Researcher: The target is an SH3b domain-containing protein, with this sequence: MPTLQDKYAELIAAASAGGTTNLQVRTQDNVLYIDGVVPTGETKDQLWNIYDKIDPDFRSADLVLNLDVSPAAPSTKFKVTTESSNLNIRKGPGTDQPIIGKAAHHSEVTLLSRYNSEWALIRSANNEEGYCSLKYLTAI

The starting minibinder is: SSDKRMFLRAAKRAKAKAKAEGESEAEITALLYEIMFNMLRLIGSDSEETKKELVAIIEKVLAEN

This is the structural model for those sequences.
Amino acid sequence: MPTLQDKYAELIAAASAGGTTNLQVRTQDNVLYIDGVVPTGETKDQLWNIYDKIDPDFRSADLVLNLDVSPAAPSTKFKVTTESSNLNIRKGPGTDQPIIGKAAHHSEVTLLSRYNSEWALIRSANNEEGYCSLKYLTAI
Amino acid sequence: SSDKRMFLRAAKRAKAKAKAEGESEAEITALLYEIMFNMLRLIGSDSEETKKELVAIIEKVLAEN
């Protein structure tokens, strides 16, 4: 059985070759996550064309394609604004995802891409990368 | 946007195929909504604004002959 990275290899290669910044590719629980920032809408159109070839019926449950288009994300620095605790860094977006690290209370994190209104891929002050709840992040 | 352009193209293709296969207007409508929800999951969106934009695209596609 081909891996998810094998199934989506052309898509991953095109994202890398197309100048995607902060490109992250990971597999969690049989879902491939592709996160990053593409330089133009035309670049994202190209990636959609590749996806369309792989899954023309749009029935895939094994991929998340979280690629923002620059300049859609002008602020990249955020402060951890928890009340007192450190903020969990998780392997995937959701409270059901494994905790893989912590972002310290009051520390600065870099937002690498926004997954949805609740979750974003971040890089901590300790260079750990993972998903954090946006509830506790404030743009600076 | 790229996401909306891809969705529009996928929706038009799905309607054309379903119509050629003899599916009813109700069956075509259900199919387009299914594709919309798959797209929202694929791009990780929980935005009601994005959902409203895709619904508007569905309505436009359904109104075309």

Modeller: Every structure and every verdict on binding here is computed, not measured.

Researcher: The first mutant changes the binder's A to L at position 10, M to F at 39 and G to P at 44. How does it fare?

Modeller: It ranks level with the start, which remains the reference. L10 still touches target F58, F39 still meets target W48 and F58, and P44 reaches target V64 and N66. Binder N38, however, loses its hydrogen bond to the F58 backbone.

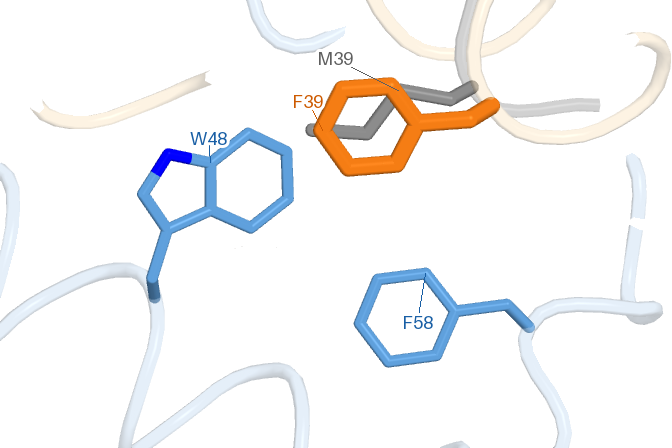
M to F at 39 beside target W48 and F58, with the old side chain gray, the new orange and target residues blue. The close-ups each come from a single predicted structure, whose polar contacts are dashed; a bond that most other predictions lack is treated as absent in the text.

Researcher: What about I to L at 35, M to Q at 39 and D to P at 46?

Modeller: That ranks far worse, with no reliable pose. A polar amide may suit target W48 and F58 less than methionine does, though the other substitutions could contribute.

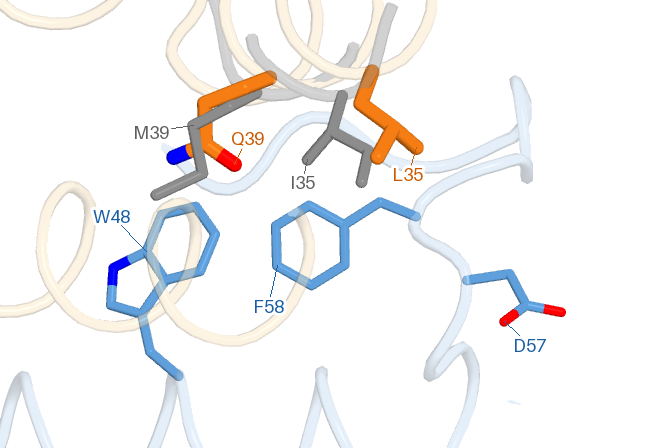
M to Q at 39 and I to L at 35, with target W48, D57 and F58.

Researcher: And M to F at 6, R to K at 41 and I to M at 43?

Modeller: Predicted affinity is essentially unchanged. On the first helix, F6 keeps methionine's contacts with target W48, D52 and F58 and adds Y51. On the second, K41 gives up a hydrogen bond to the target S60 backbone, and M43 leaves W48. Gains and losses may cancel.

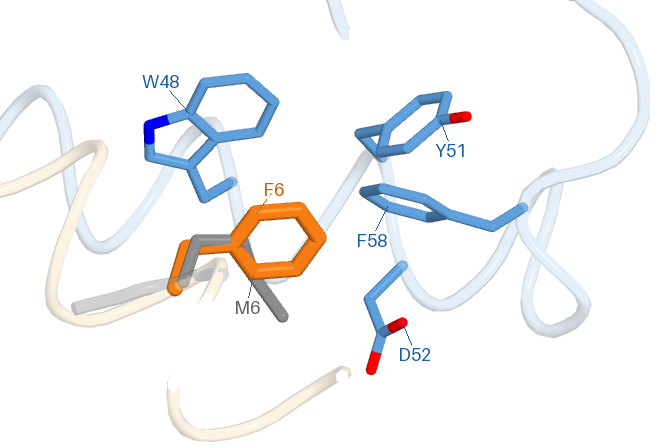
M to F at 6 among target W48, Y51, D52 and F58, with the old binder overlaid on the new pose.

Researcher: Suppose we take E to L at 34, I to Y at 43 and D to Y at 46.

Modeller: The mutant underperforms in silico. Leucine cannot keep E34's salt bridge to target R59, Y43 retains the W48 contact, and Y46 finds no lasting partner. The binder also shifts, breaking its D3 salt bridge to target K44 while its R13 gains one to D57.

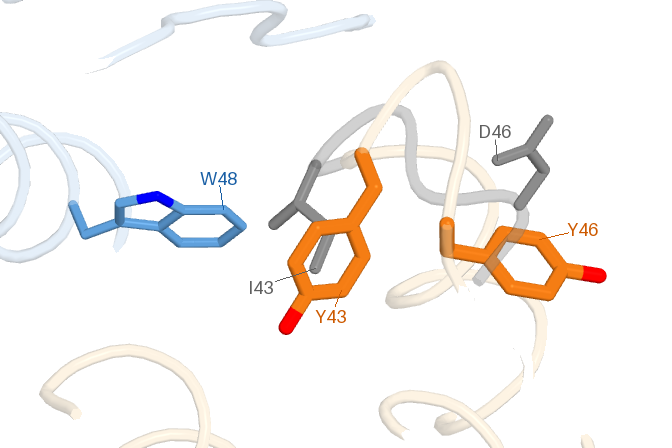
I to Y at 43 and D to Y at 46, with target W48 and the old binder overlaid on the new pose.

Researcher: How does R to K at 13 do alone?

Modeller: It ties with the reference. Lysine preserves the salt bridge to target D52 and the hydrogen bond to the P56 backbone, so either positive side chain seems to serve.

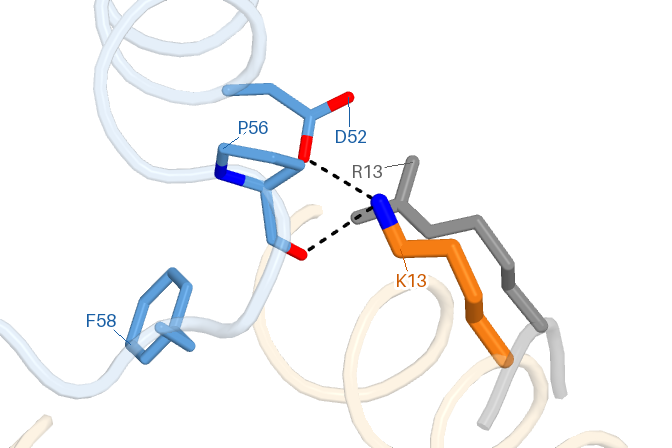
R to K at 13, with target D52, P56 and F58.

Researcher: And R to L at 9, K to I at 17 and M to Q at 39?

Modeller: Predicted affinity is far lower, and no pose is trustworthy. Leucine cannot make R9's hydrogen bond to target N49, and isoleucine removes a charge near target D57. Glutamine at 39 is again a suspect.

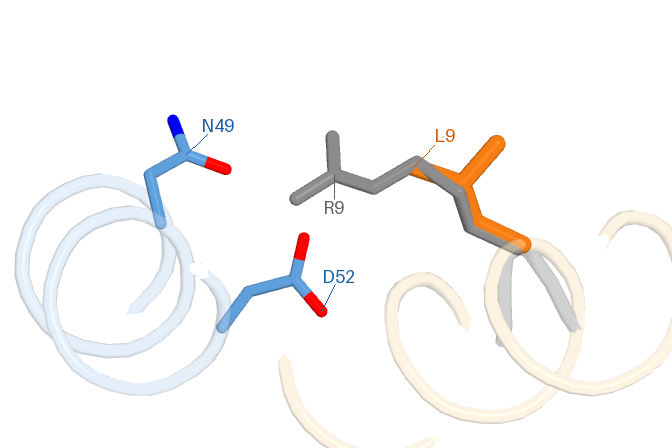
R to L at 9 near target N49 and D52, with the mutant overlaid on the earlier pose.

Researcher: What happens with N to H at 38?

Modeller: The ranking holds steady. Histidine trades asparagine's packing and hydrogen bond with target F58 for contact with R59, apparently an even exchange.

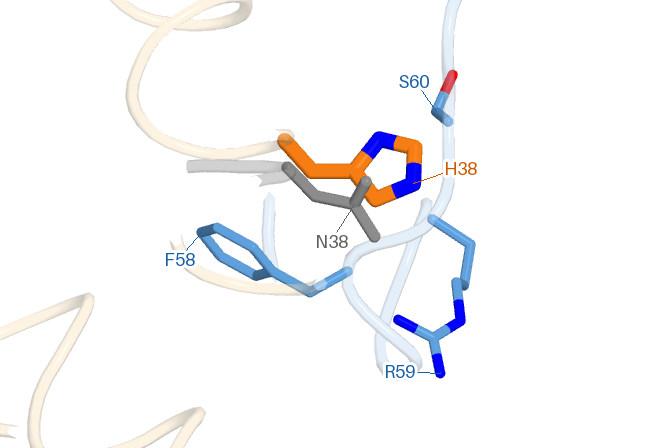
N to H at 38, with target F58, R59 and S60.

Researcher: Consider M to I at 6, R to Y at 9 and I to L at 35.

Modeller: They are comparable to the reference by the score. I6 loses target D52, and Y9 only grazes it, dropping the hydrogen bond to N49. Meanwhile, L35 settles against target F58, which isoleucine only brushed.

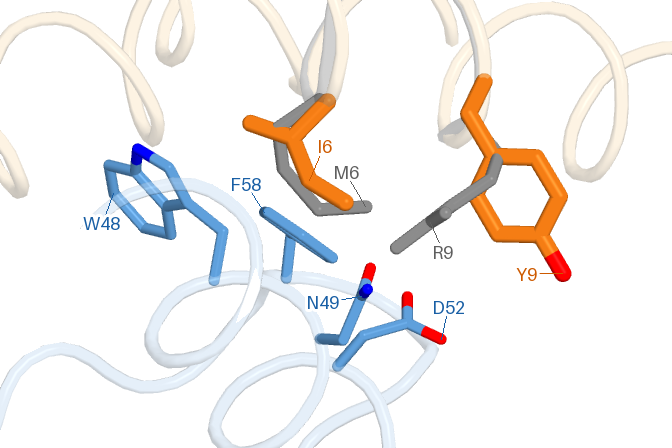
M to I at 6 and R to Y at 9, with target W48, N49, D52 and F58 and the old binder overlaid on the new pose.

Researcher: And M to I at 6 by itself?

Modeller: That ranks worse. The shorter, branched side chain keeps target W48 and F58 but misses D52, so reach seems to matter. The accompanying substitutions in the previous mutant presumably compensated.

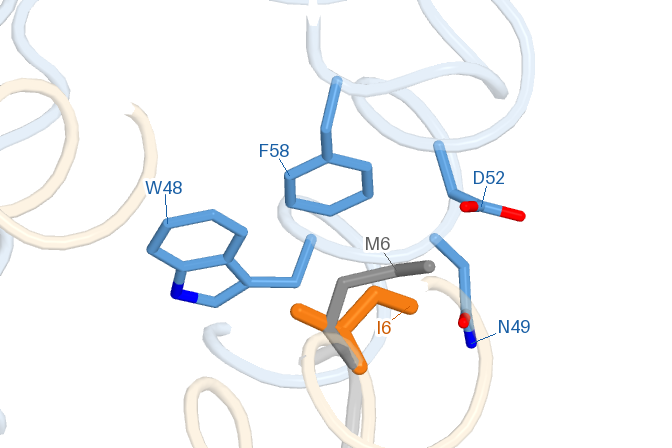
M to I at 6, with target W48, N49, D52 and F58 and the old binder overlaid on the new pose.

Researcher: What does L to V at 42 do?

Modeller: It is inferior by the score. Valine keeps the backbone hydrogen bond to target L65 and touches W48 and Y51, but loses F58 and L63. It probably underfills this hydrophobic patch.

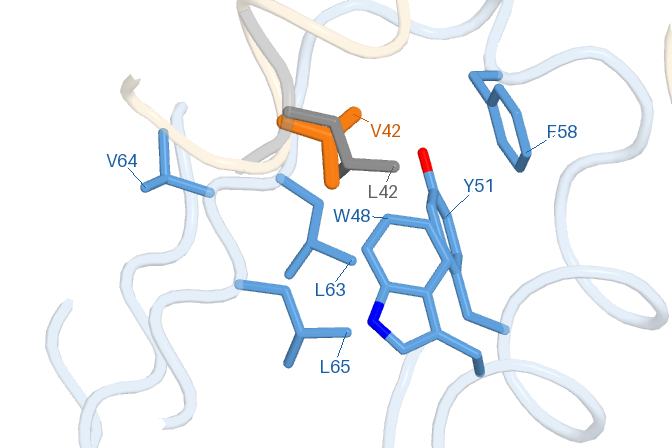
L to V at 42, with target W48, Y51, F58, L63, V64 and L65.

Researcher: Take M to K at 6, M to W at 39 and G to L at 44.

Modeller: The mutant underperforms badly in silico, leaving its placement uncertain. Both methionines lay against target W48 and F58, where a charge or an oversized ring may fit poorly, but the effects cannot be separated.

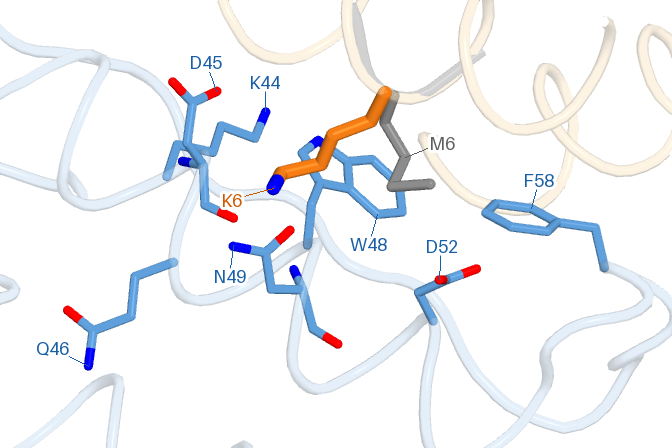
M to K at 6, overlaid on the earlier pose, with target K44, D45, Q46, W48, N49, D52 and F58.

Researcher: How about G to N at 44?

Modeller: Predicted affinity is higher, and this becomes the reference. Glycine had no lasting contact from this binder loop, whereas asparagine rests against target V64. Binder N38 and R41 also gain hydrogen bonds to the backbones of target S60 and L63, respectively, suggesting a closer fit along that stretch.

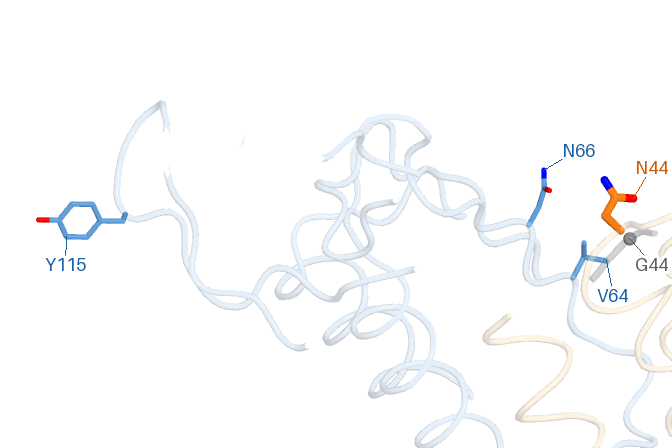
G to N at 44, with target V64, N66 and Y115.

Researcher: With N44 kept, what about R to E at 13, I to T at 35 and L to F at 42?

Modeller: That ranks far worse, and no dependable pose emerges. Glutamate would probably repel target D52, threonine adds polarity near F58, and phenylalanine might crowd leucine's site. Any could be responsible.

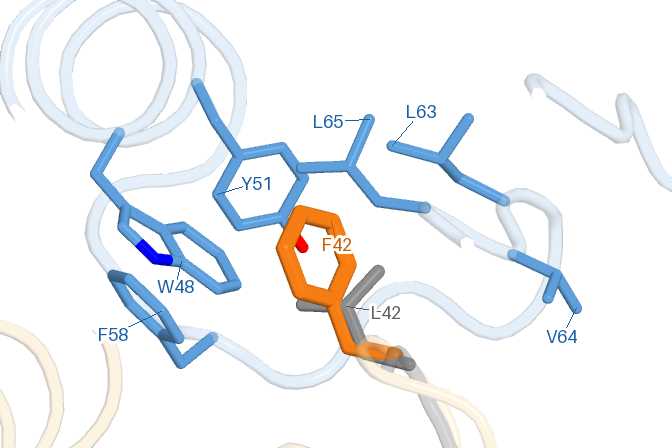
L to F at 42, overlaid on the earlier pose, with target W48, Y51, F58, L63, V64 and L65.

Researcher: And D to A at 3, K to R at 17 and M to Q at 39?

Modeller: It is far inferior by the score, without a credible pose. Alanine cannot keep D3's salt bridge to target K44 or hydrogen bond to W48, while R17 conserves the charge facing D57. Every mutant with Q39 has fallen sharply, though none isolates it.

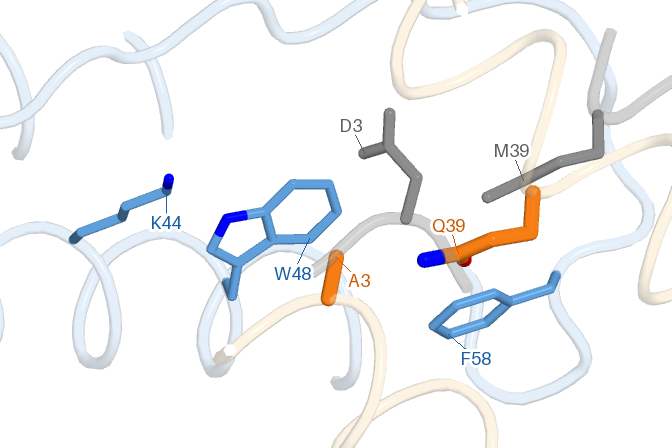
M to Q at 39 and D to A at 3, with target K44, W48 and F58.

Researcher: What of K to Q at 52?

Modeller: Predicted affinity stays about the same. Neither side chain, on the binder's third helix, stays in touch with the target.

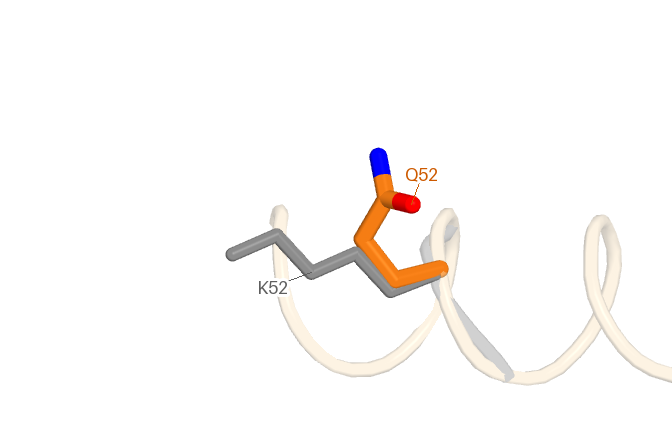
K to Q at 52, with the old binder overlaid on the new pose and no target residue close enough to draw.

Researcher: And R to L at 9, E to K at 23 and K to Y at 52?

Modeller: The mutant underperforms the reference in silico. Binder positions 23 and 52 make no lasting contact before or after. L9 loses the hydrogen bond to target N49, a plausible cause, although the earlier Y9 combination tolerated that loss.

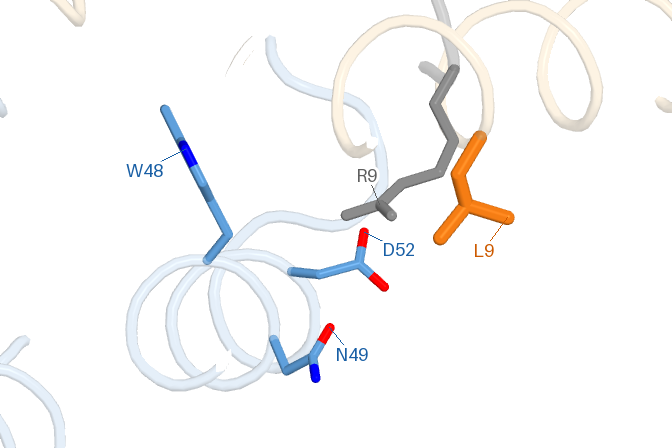
R to L at 9, with target W48, N49 and D52.

Researcher: What comes of M to F at 6, A to V at 10 and N to R at 38?

Modeller: It outperforms the reference in silico and replaces it. F6 adds target Y51, and V10 stays against F58. R38 keeps its R59 contact and its hydrogen bond to the F58 backbone, loses the one to S60, and packs against F58, as binder I35 now does. Fuller burial of these aromatics may explain the gain, but no single substitution can be credited.

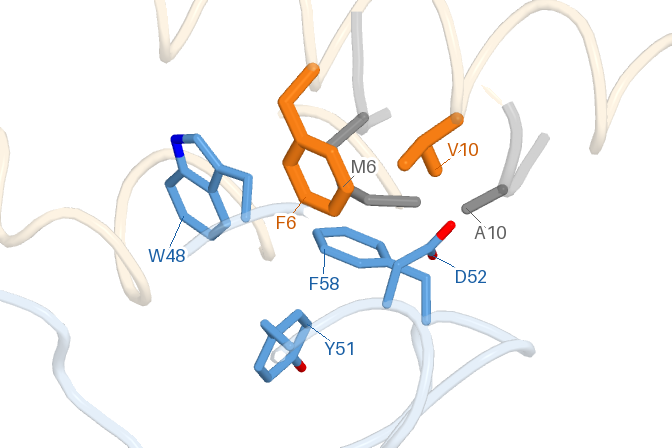
M to F at 6 and A to V at 10, with target W48, Y51, D52 and F58.

Researcher: Which design is best overall?

Modeller: That one, carrying F6, V10, R38 and N44. It ranks far better than the start, with a confidently predicted interface. Its sequence is: SSDKRFFLRVAKRAKAKAKAEGESEAEITALLYEIMFRMLRLINSDSEETKKELVAIIEKVLAEN

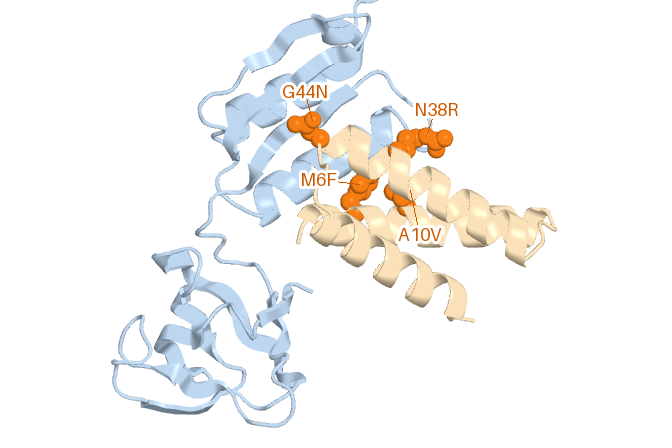
The final complex, with the target pale blue, the binder pale orange and side chains differing from the start as orange spheres.

Researcher: So what does this target want from a binder?

Modeller: The predictions favor hydrophobic cover over target W48, Y51, F58 and L63. That means a far-reaching side chain such as phenylalanine or methionine at binder position 6, methionine or possibly phenylalanine at 39, and leucine at 42, supported by aliphatic residues at 10, 35 and 43. Asparagine is preferred to glycine at 44, beside target V64.

Around that core, they favor complementary polar groups: binder D3 for target K44, R5 for D45, R9 for N49, and arginine or lysine at 13 for D52, with R38 and R41 hydrogen bonding to the target backbone.

They disfavor isoleucine alone at 6 and valine at 42. On evidence from combined substitutions only, they also argue against lysine at 6, leucine at 9, glutamate at 13, glutamine or tryptophan at 39, and phenylalanine at 42.